# Nanobody changes against an Acidimicrobiia pyridoxamine 5'-phosphate oxidase family protein

The target was a pyridoxamine 5'-phosphate oxidase family protein from an Acidimicrobiia bacterium.

Target sequence: MEPITKAQCQRLLAEEPVGHLAVIADDEPYVTPISFVHMNDAVYLRTGPGRRLTALLAGGRCCIEVSRYSNEQGDWESVLVFGTAEVVEESGEEADAIGLLLVKYRNVFGSALAFSRPTPLAPQEVVVKVPIDEMSGRSSGAGFAPRTRPGRL

Starting nanobody, numbered sequentially: QVQLVESGGGLVQAGDSLTLSCAASGRTSSIKIMGWFRQHPGKEREFVASIVWSDGSTYYADSVKGRFTISRDDVKNMVYLQMNSLKPEDTAVYYCAASDKYRSLRNSRSYDYWGQGTQVTVSS

Predicted complex (target, then binder):
Amino acid sequence: MEPITKAQCQRLLAEEPVGHLAVIADDEPYVTPISFVHMNDAVYLRTGPGRRLTALLAGGRCCIEVSRYSNEQGDWESVLVFGTAEVVEESGEEADAIGLLLVKYRNVFGSALAFSRPTPLAPQEVVVKVPIDEMSGRSSGAGFAPRTRPGRL
Amino acid sequence: QVQLVESGGGLVQAGDSLTLSCAASGRTSSIKIMGWFRQHPGKEREFVASIVWSDGSTYYADSVKGRFTISRDDVKNMVYLQMNSLKPEDTAVYYCAASDKYRSLRNSRSYDYWGQGTQVTVSS
Repeated sequence: MEPITKAQCQRLLAEEPVGHLAVIADDEPYVTPISFVHMNDAVYLRTGPGRRLTALLAGGRCCIEVSRYSNEQGDWESVLVFGTAEVVEESGEEADAIGLLLVKYRNVFGSALAFSRPTPLAPQEVVVKVPIDEMSGRSSGAGFAPRTRPGRL
Repeated sequence: QVQLVESGGGLVQAGDSLTLSCAASGRTSSIKIMGWFRQHPGKEREFVASIVWSDGSTYYADSVKGRFTISRDDVKNMVYLQMNSLKPEDTAVYYCAASDKYRSLRNSRSYDYWGQGTQVTVSS
């Protein structure tokens, strides 16, 4: 198991369609899949009301995991991102995050790979920002070749 | 466009219980979060408890967890703070607060609407 560079971590965040967000809800770990984008040293996601949003609004440290695995080679890469979530209130920042989500997930085949719809923000939804205060990555050693087209996601 | 009125404060002895009430009126259908804050003499307002309106999820300050319970009545547009095992350190003016947006529950700046406050005094 080998550490990977910040650039390799950022590539994984840019290319992989599924992340997992860990929060503390009712004093217990609570993990859900997310659609997300990386922008401006932060990870952005959209979410509606529920246990996840309540945990994020209550504050506390959260963790986002992103990984990929090649069955043929047995190779893998993973990244952990830590931070404290904020609701995005500035309309320009909100619009930028939504726009990036729409672009990233427009080319993903099937809704099973996206955990939020590539649509305008619904009235009950908010955009959540997780500024990255700690990021680390690991690999099986060989790593993955960079992707040049998101459509293979 | 939301009006909040607290009631139920008073003088009690350490170990007693007290229930605060907050009546919301006006455009109450827009409320997303409500909470209780308190202000000790000479101090800034501090978070006590919050409730997310859509599903009733609750959050508490560590200093009151296990002793205080926030609850709601959707029909009457009421929020309650049941305070048990009261201590002299709980002496403060208690404020009800609300927001029509999902925001950080513990930050007083997240709340746009505030009541007038109700005094709670706990004697030893």

Every structure and effect on binding described here came from computation, not experiment.

## Serine in place of Asp55, histidine in place of Arg106

Predicted affinity increased, and this candidate became the incumbent, the best design so far. In CDR2, Asp55 had grazed the target's Gly50, Arg51 and Thr54, while serine brushed only Gly50 and Thr54. In CDR3, histidine kept arginine's hydrogen bond to the backbone of target Ala58. The contacts did not explain the gain, and neither change was tested alone.

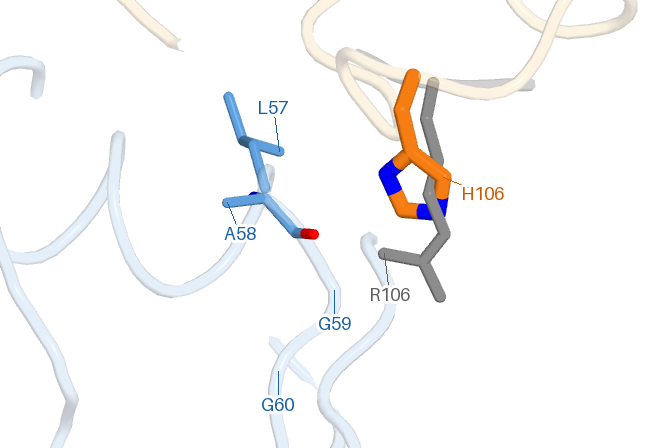
Histidine (orange) in place of Arg106 (gray), with target Leu57, Ala58, Gly59 and Gly60 in blue. Dashes in these pictures mark polar contacts in a single prediction; the discussion ignores those that don't recur across predictions.

## Threonine in place of Ser54

This CDR2 candidate was predicted to bind worse than the incumbent and was dropped. Serine had only skimmed target Pro49, whereas threonine rested against it. Closer contact brought no benefit, perhaps because the branched side chain suited the loop less well.

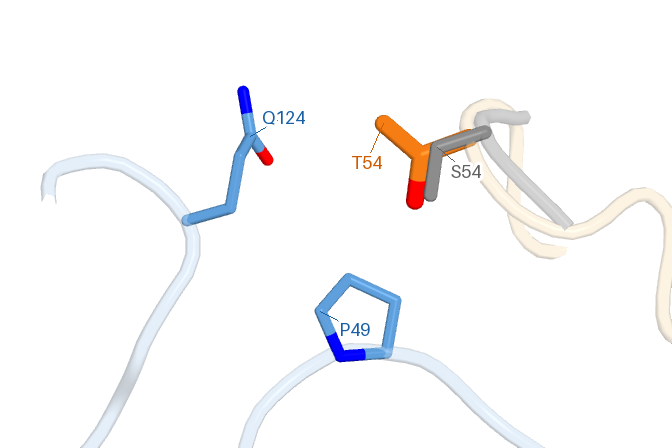
Threonine in place of Ser54, with target Pro49 and Gln124.

## Glutamate in place of Tyr102

Computed binding fell sharply, and the incumbent stayed. This CDR3 tyrosine had lain against the target's Leu53, Leu57 and Val126 while hydrogen-bonding to Gln124. With glutamate, no reliable complex emerged. A charged carboxylate was probably a poor substitute for an aromatic ring on this hydrophobic patch.

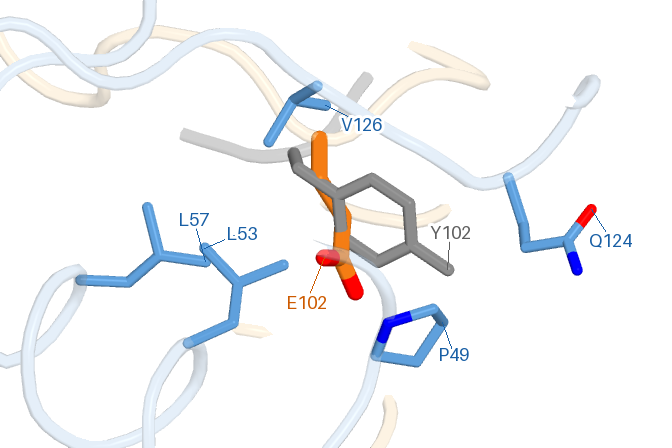
Glutamate in place of Tyr102, with target Pro49, Leu53, Leu57, Gln124 and Val126.

## Aspartate in place of Ser57

The candidate outperformed the incumbent in silico and replaced it. In CDR2, aspartate preserved serine's packing against Thr54 of the target helix and added a hydrogen bond to it, plausibly because a short carboxylate made a well-placed acceptor. The binder's Ser55 also settled against target Pro49.

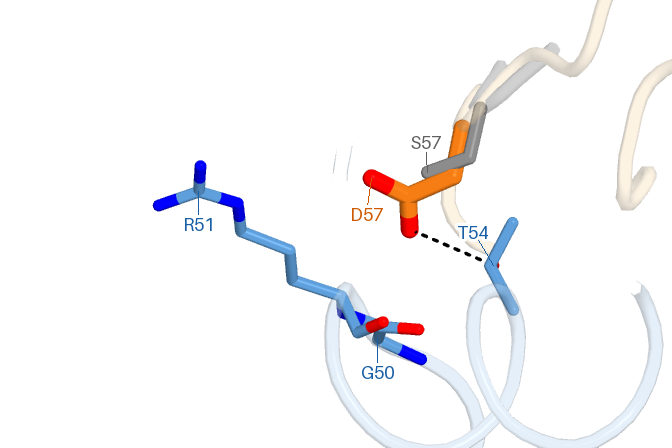
Aspartate in place of Ser57, with target Gly50, Arg51 and Thr54.

## Phenylalanine in place of both Tyr59 and Arg103

This candidate was expected to be a much weaker binder and was set aside. Tyr59 in CDR2 had leaned on target Ala58, and Arg103 in CDR3 had formed a salt bridge with target Glu89. The variant could not be placed with confidence. Phenylalanine cannot supply that charge pair, but removing the tyrosine hydroxyl may also have mattered.

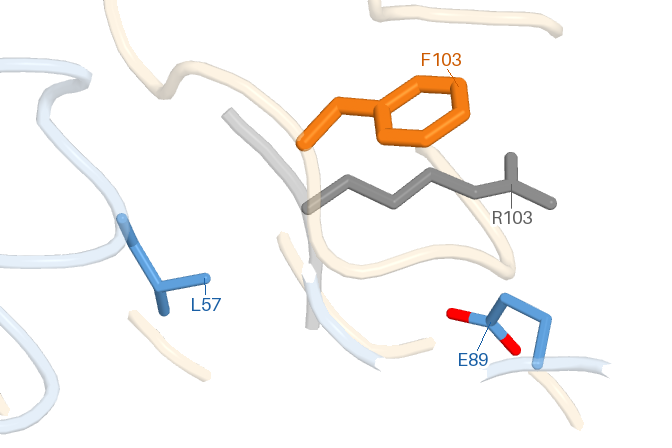
Phenylalanine in place of Arg103, with target Leu57 and Glu89.

## Serine in place of Val52

Predicted affinity decreased steeply, leaving the incumbent in place. This CDR2 valine had sat against target Thr54, and serine gave no dependable binding geometry. The smaller, polar side chain likely removed nonpolar support for the helix.

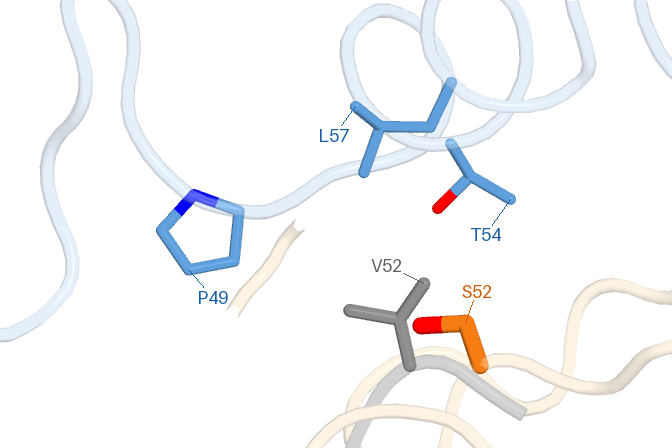
Serine in place of Val52, with target Pro49, Thr54 and Leu57.

## Glutamine in place of Leu105

This CDR3 candidate was predicted to bind far worse and was discarded. Leucine had nestled against target Leu57 and Ala58, its backbone hydrogen-bonded to that of Leu57. With glutamine the arrangement became uncertain. Since glutamine offers the same backbone groups, the hydrophobic side chain appeared to matter.

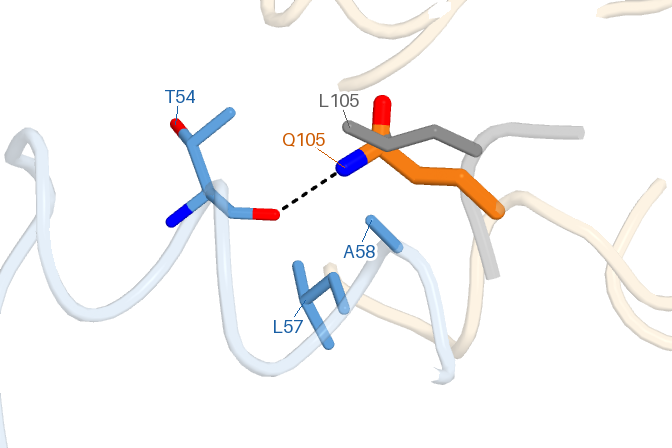
Glutamine in place of Leu105, with target Thr54, Leu57 and Ala58.

## Isoleucine in place of Val52, glycine in place of Leu105

The pair underperformed heavily in silico and was not kept. No trustworthy model replaced valine's contact with target Thr54 or leucine's with Leu57 and Ala58. Glycine removed a hydrophobic side chain entirely, a plausible cause, so the conservative isoleucine could not be judged separately.

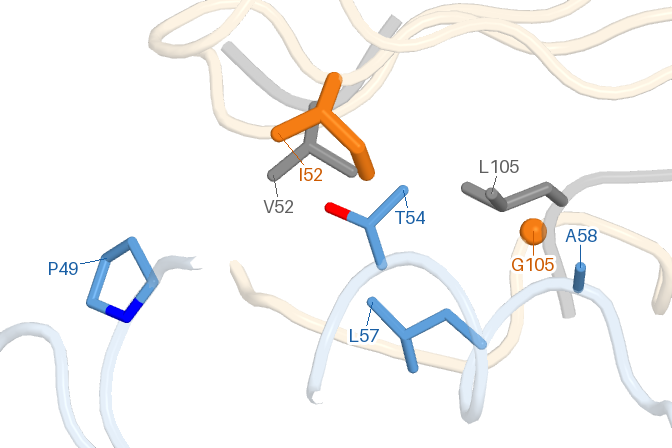
Glycine in place of Leu105 and isoleucine in place of Val52, with target Pro49, Thr54, Leu57 and Ala58.

## Tyrosine in place of Val52, arginine in place of Tyr102

Computed binding went far down, and the incumbent remained. The variant had no well-defined position on the target. Tyrosine may have been too bulky for valine's spot against target Thr54, while arginine, like glutamate earlier, substituted a charge for the ring covering target Leu53, Leu57 and Val126. Either could have been responsible.

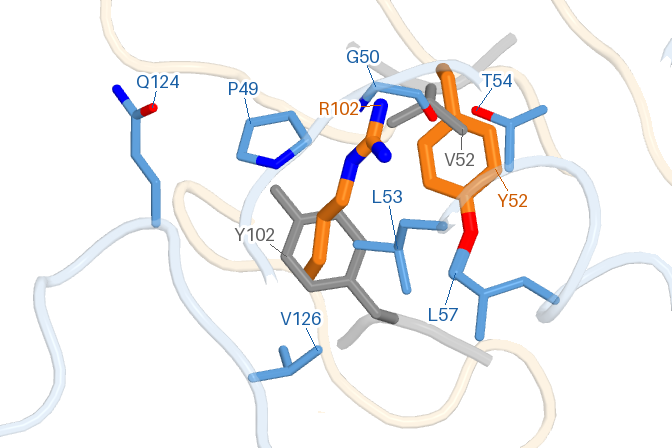
Arginine in place of Tyr102 and tyrosine in place of Val52, with target Pro49, Gly50, Leu53, Thr54, Leu57, Gln124 and Val126.

## Phenylalanine in place of Leu105

This candidate was expected to be a weaker binder and was passed over. Phenylalanine retained leucine's packing on target Leu57 and Ala58 and the backbone hydrogen bond. It also reached target Thr54, but the binder's Val52 lost its contact there. The ring seemed to preserve the hydrophobic character that glutamine and glycine lacked while crowding its neighbor.

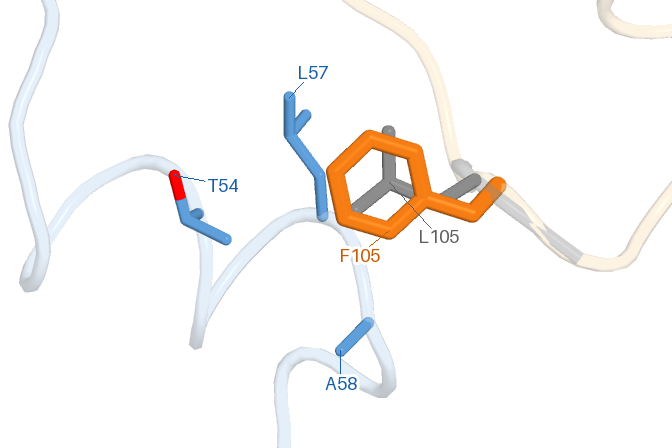
Phenylalanine in place of Leu105, with target Thr54, Leu57 and Ala58.

## Glutamate in place of Asp57, histidine in place of Lys101

Predicted affinity decreased, so neither change was retained. Glutamate spread across target Gly50, Arg51 and Thr54 without aspartate's hydrogen bond, and the binder's Val52 came away from Thr54. In CDR3, histidine grazed target Glu89 as lysine had. The longer acid was the likelier cause, though it was not isolated.

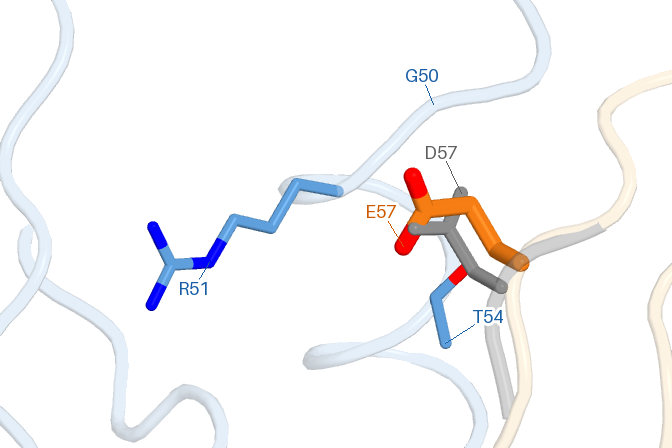
Glutamate in place of Asp57, with target Gly50, Arg51 and Thr54.

## Methionine in place of Ser55, phenylalanine in place of Tyr59

This CDR2 candidate was predicted to bind much worse and was dropped. The new side chains kept the old contacts, with target Pro49 and Ala58 respectively, but the binder's Tyr102 lost its hydrogen bond to target Gln124. That only partly explained so large a decline. Both candidates carrying Phe59 had now fared very poorly, though each included another change.

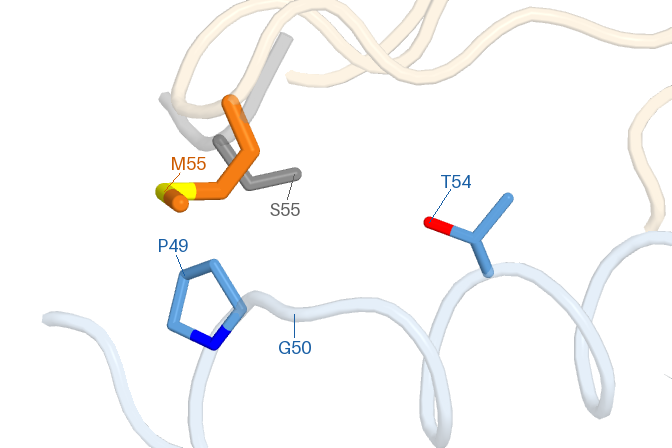
Methionine in place of Ser55, with target Pro49, Gly50 and Thr54.

## Arginine in place of Ser54, proline in place of Arg103

The candidate fell far behind the incumbent in silico and was discarded, having yielded no credible complex. Serine had lightly touched target Pro49 and Gln124, where arginine may not have fitted. Proline removed the side chain that paired with target Glu89 and could also have distorted CDR3.

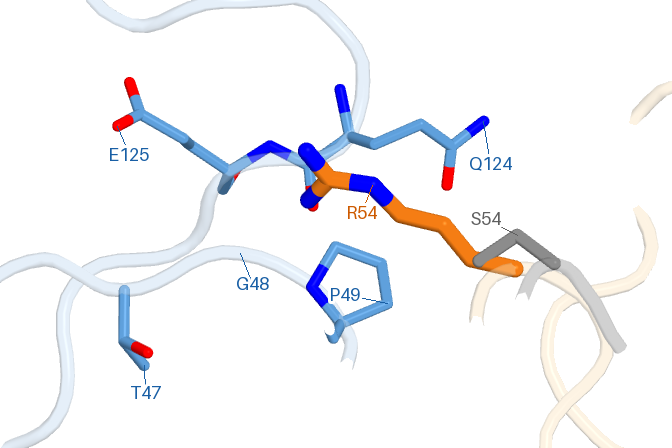
Arginine in place of Ser54, overlaid on the incumbent's pose, with target Thr47, Gly48, Pro49, Gln124 and Glu125.

## Arginine in place of Lys32, tyrosine in place of Ser104

Computed binding went up, making this candidate the incumbent. In CDR1, arginine pressed against target Gln124, which lysine had only brushed. In CDR3, tyrosine turned serine's glancing contact with target Leu57 into packing and hydrogen-bonded to the backbone of target Ala85. A ring tipped with a hydroxyl seemed well suited to this mixed surface, although either change could have supplied the gain.

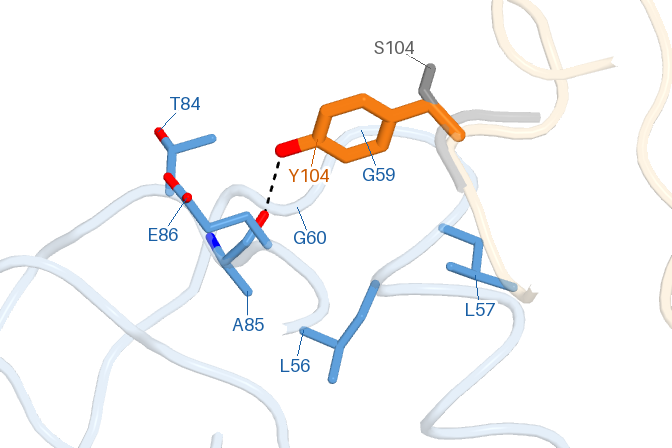
Tyrosine in place of Ser104, with target Leu56, Leu57, Gly59, Gly60, Thr84, Ala85 and Glu86.

## Glutamine in place of Thr58, aspartate in place of Asn107

Predicted affinity was essentially unchanged, and the incumbent stood. In CDR2, glutamine skimmed target Thr54 as threonine had, and in CDR3 neither residue at 107 engaged the target consistently. Both positions appeared peripheral.

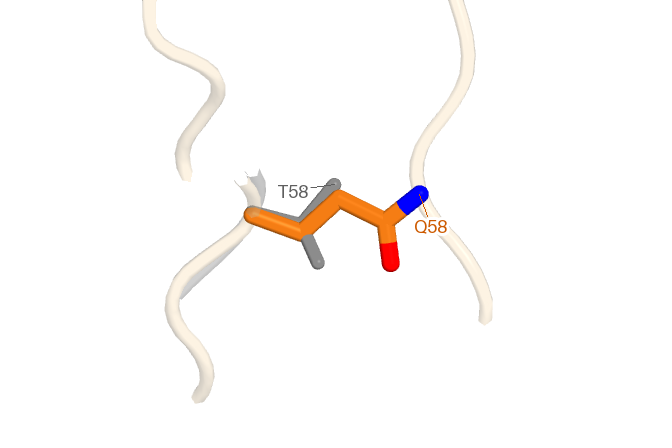
Glutamine in place of Thr58, with no target residue near enough to draw.

## The final design and what the predictions favored

The best design carried Arg32, Ser55, Asp57, Tyr104 and His106. Its interface was confidently modelled, and it was expected to bind far more strongly than the starting nanobody.

Final sequence: QVQLVESGGGLVQAGDSLTLSCAASGRTSSIRIMGWFRQHPGKEREFVASIVWSSGDTYYADSVKGRFTISRDDVKNMVYLQMNSLKPEDTAVYYCAASDKYRYLHNSRSYDYWGQGTQVTVSS

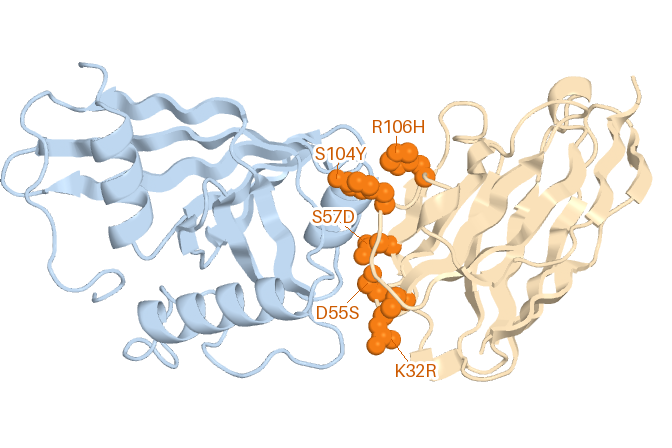
The final complex, with the target pale blue, the binder pale orange and the changed side chains as orange spheres.

The predictions favored well-fitted hydrophobic side chains along the target helix: Tyr102 on Leu53, Leu57 and nearby Val126, with a hydrogen bond to Gln124; Leu105 on Leu57, with a backbone hydrogen bond; and Val52 on Thr54. Beside these, they favored a short acid at binder position 57 to hydrogen-bond with target Thr54.

With less certainty about individual contributions, they supported keeping Tyr59 against target Ala58, Arg103 paired with Glu89, Tyr104 reaching Leu57 and Ala85, Arg32 against Gln124, His106 bonded to the Ala58 backbone, and small serines at 54 and 55. Framework Lys65 formed a salt bridge with target Asp27 but was never varied.

The predictions disfavored charge at binder position 102, polar replacements at 52 or 105, and extra bulk that cost Val52 its contact with the helix. Touching more of the target did not by itself improve computed binding.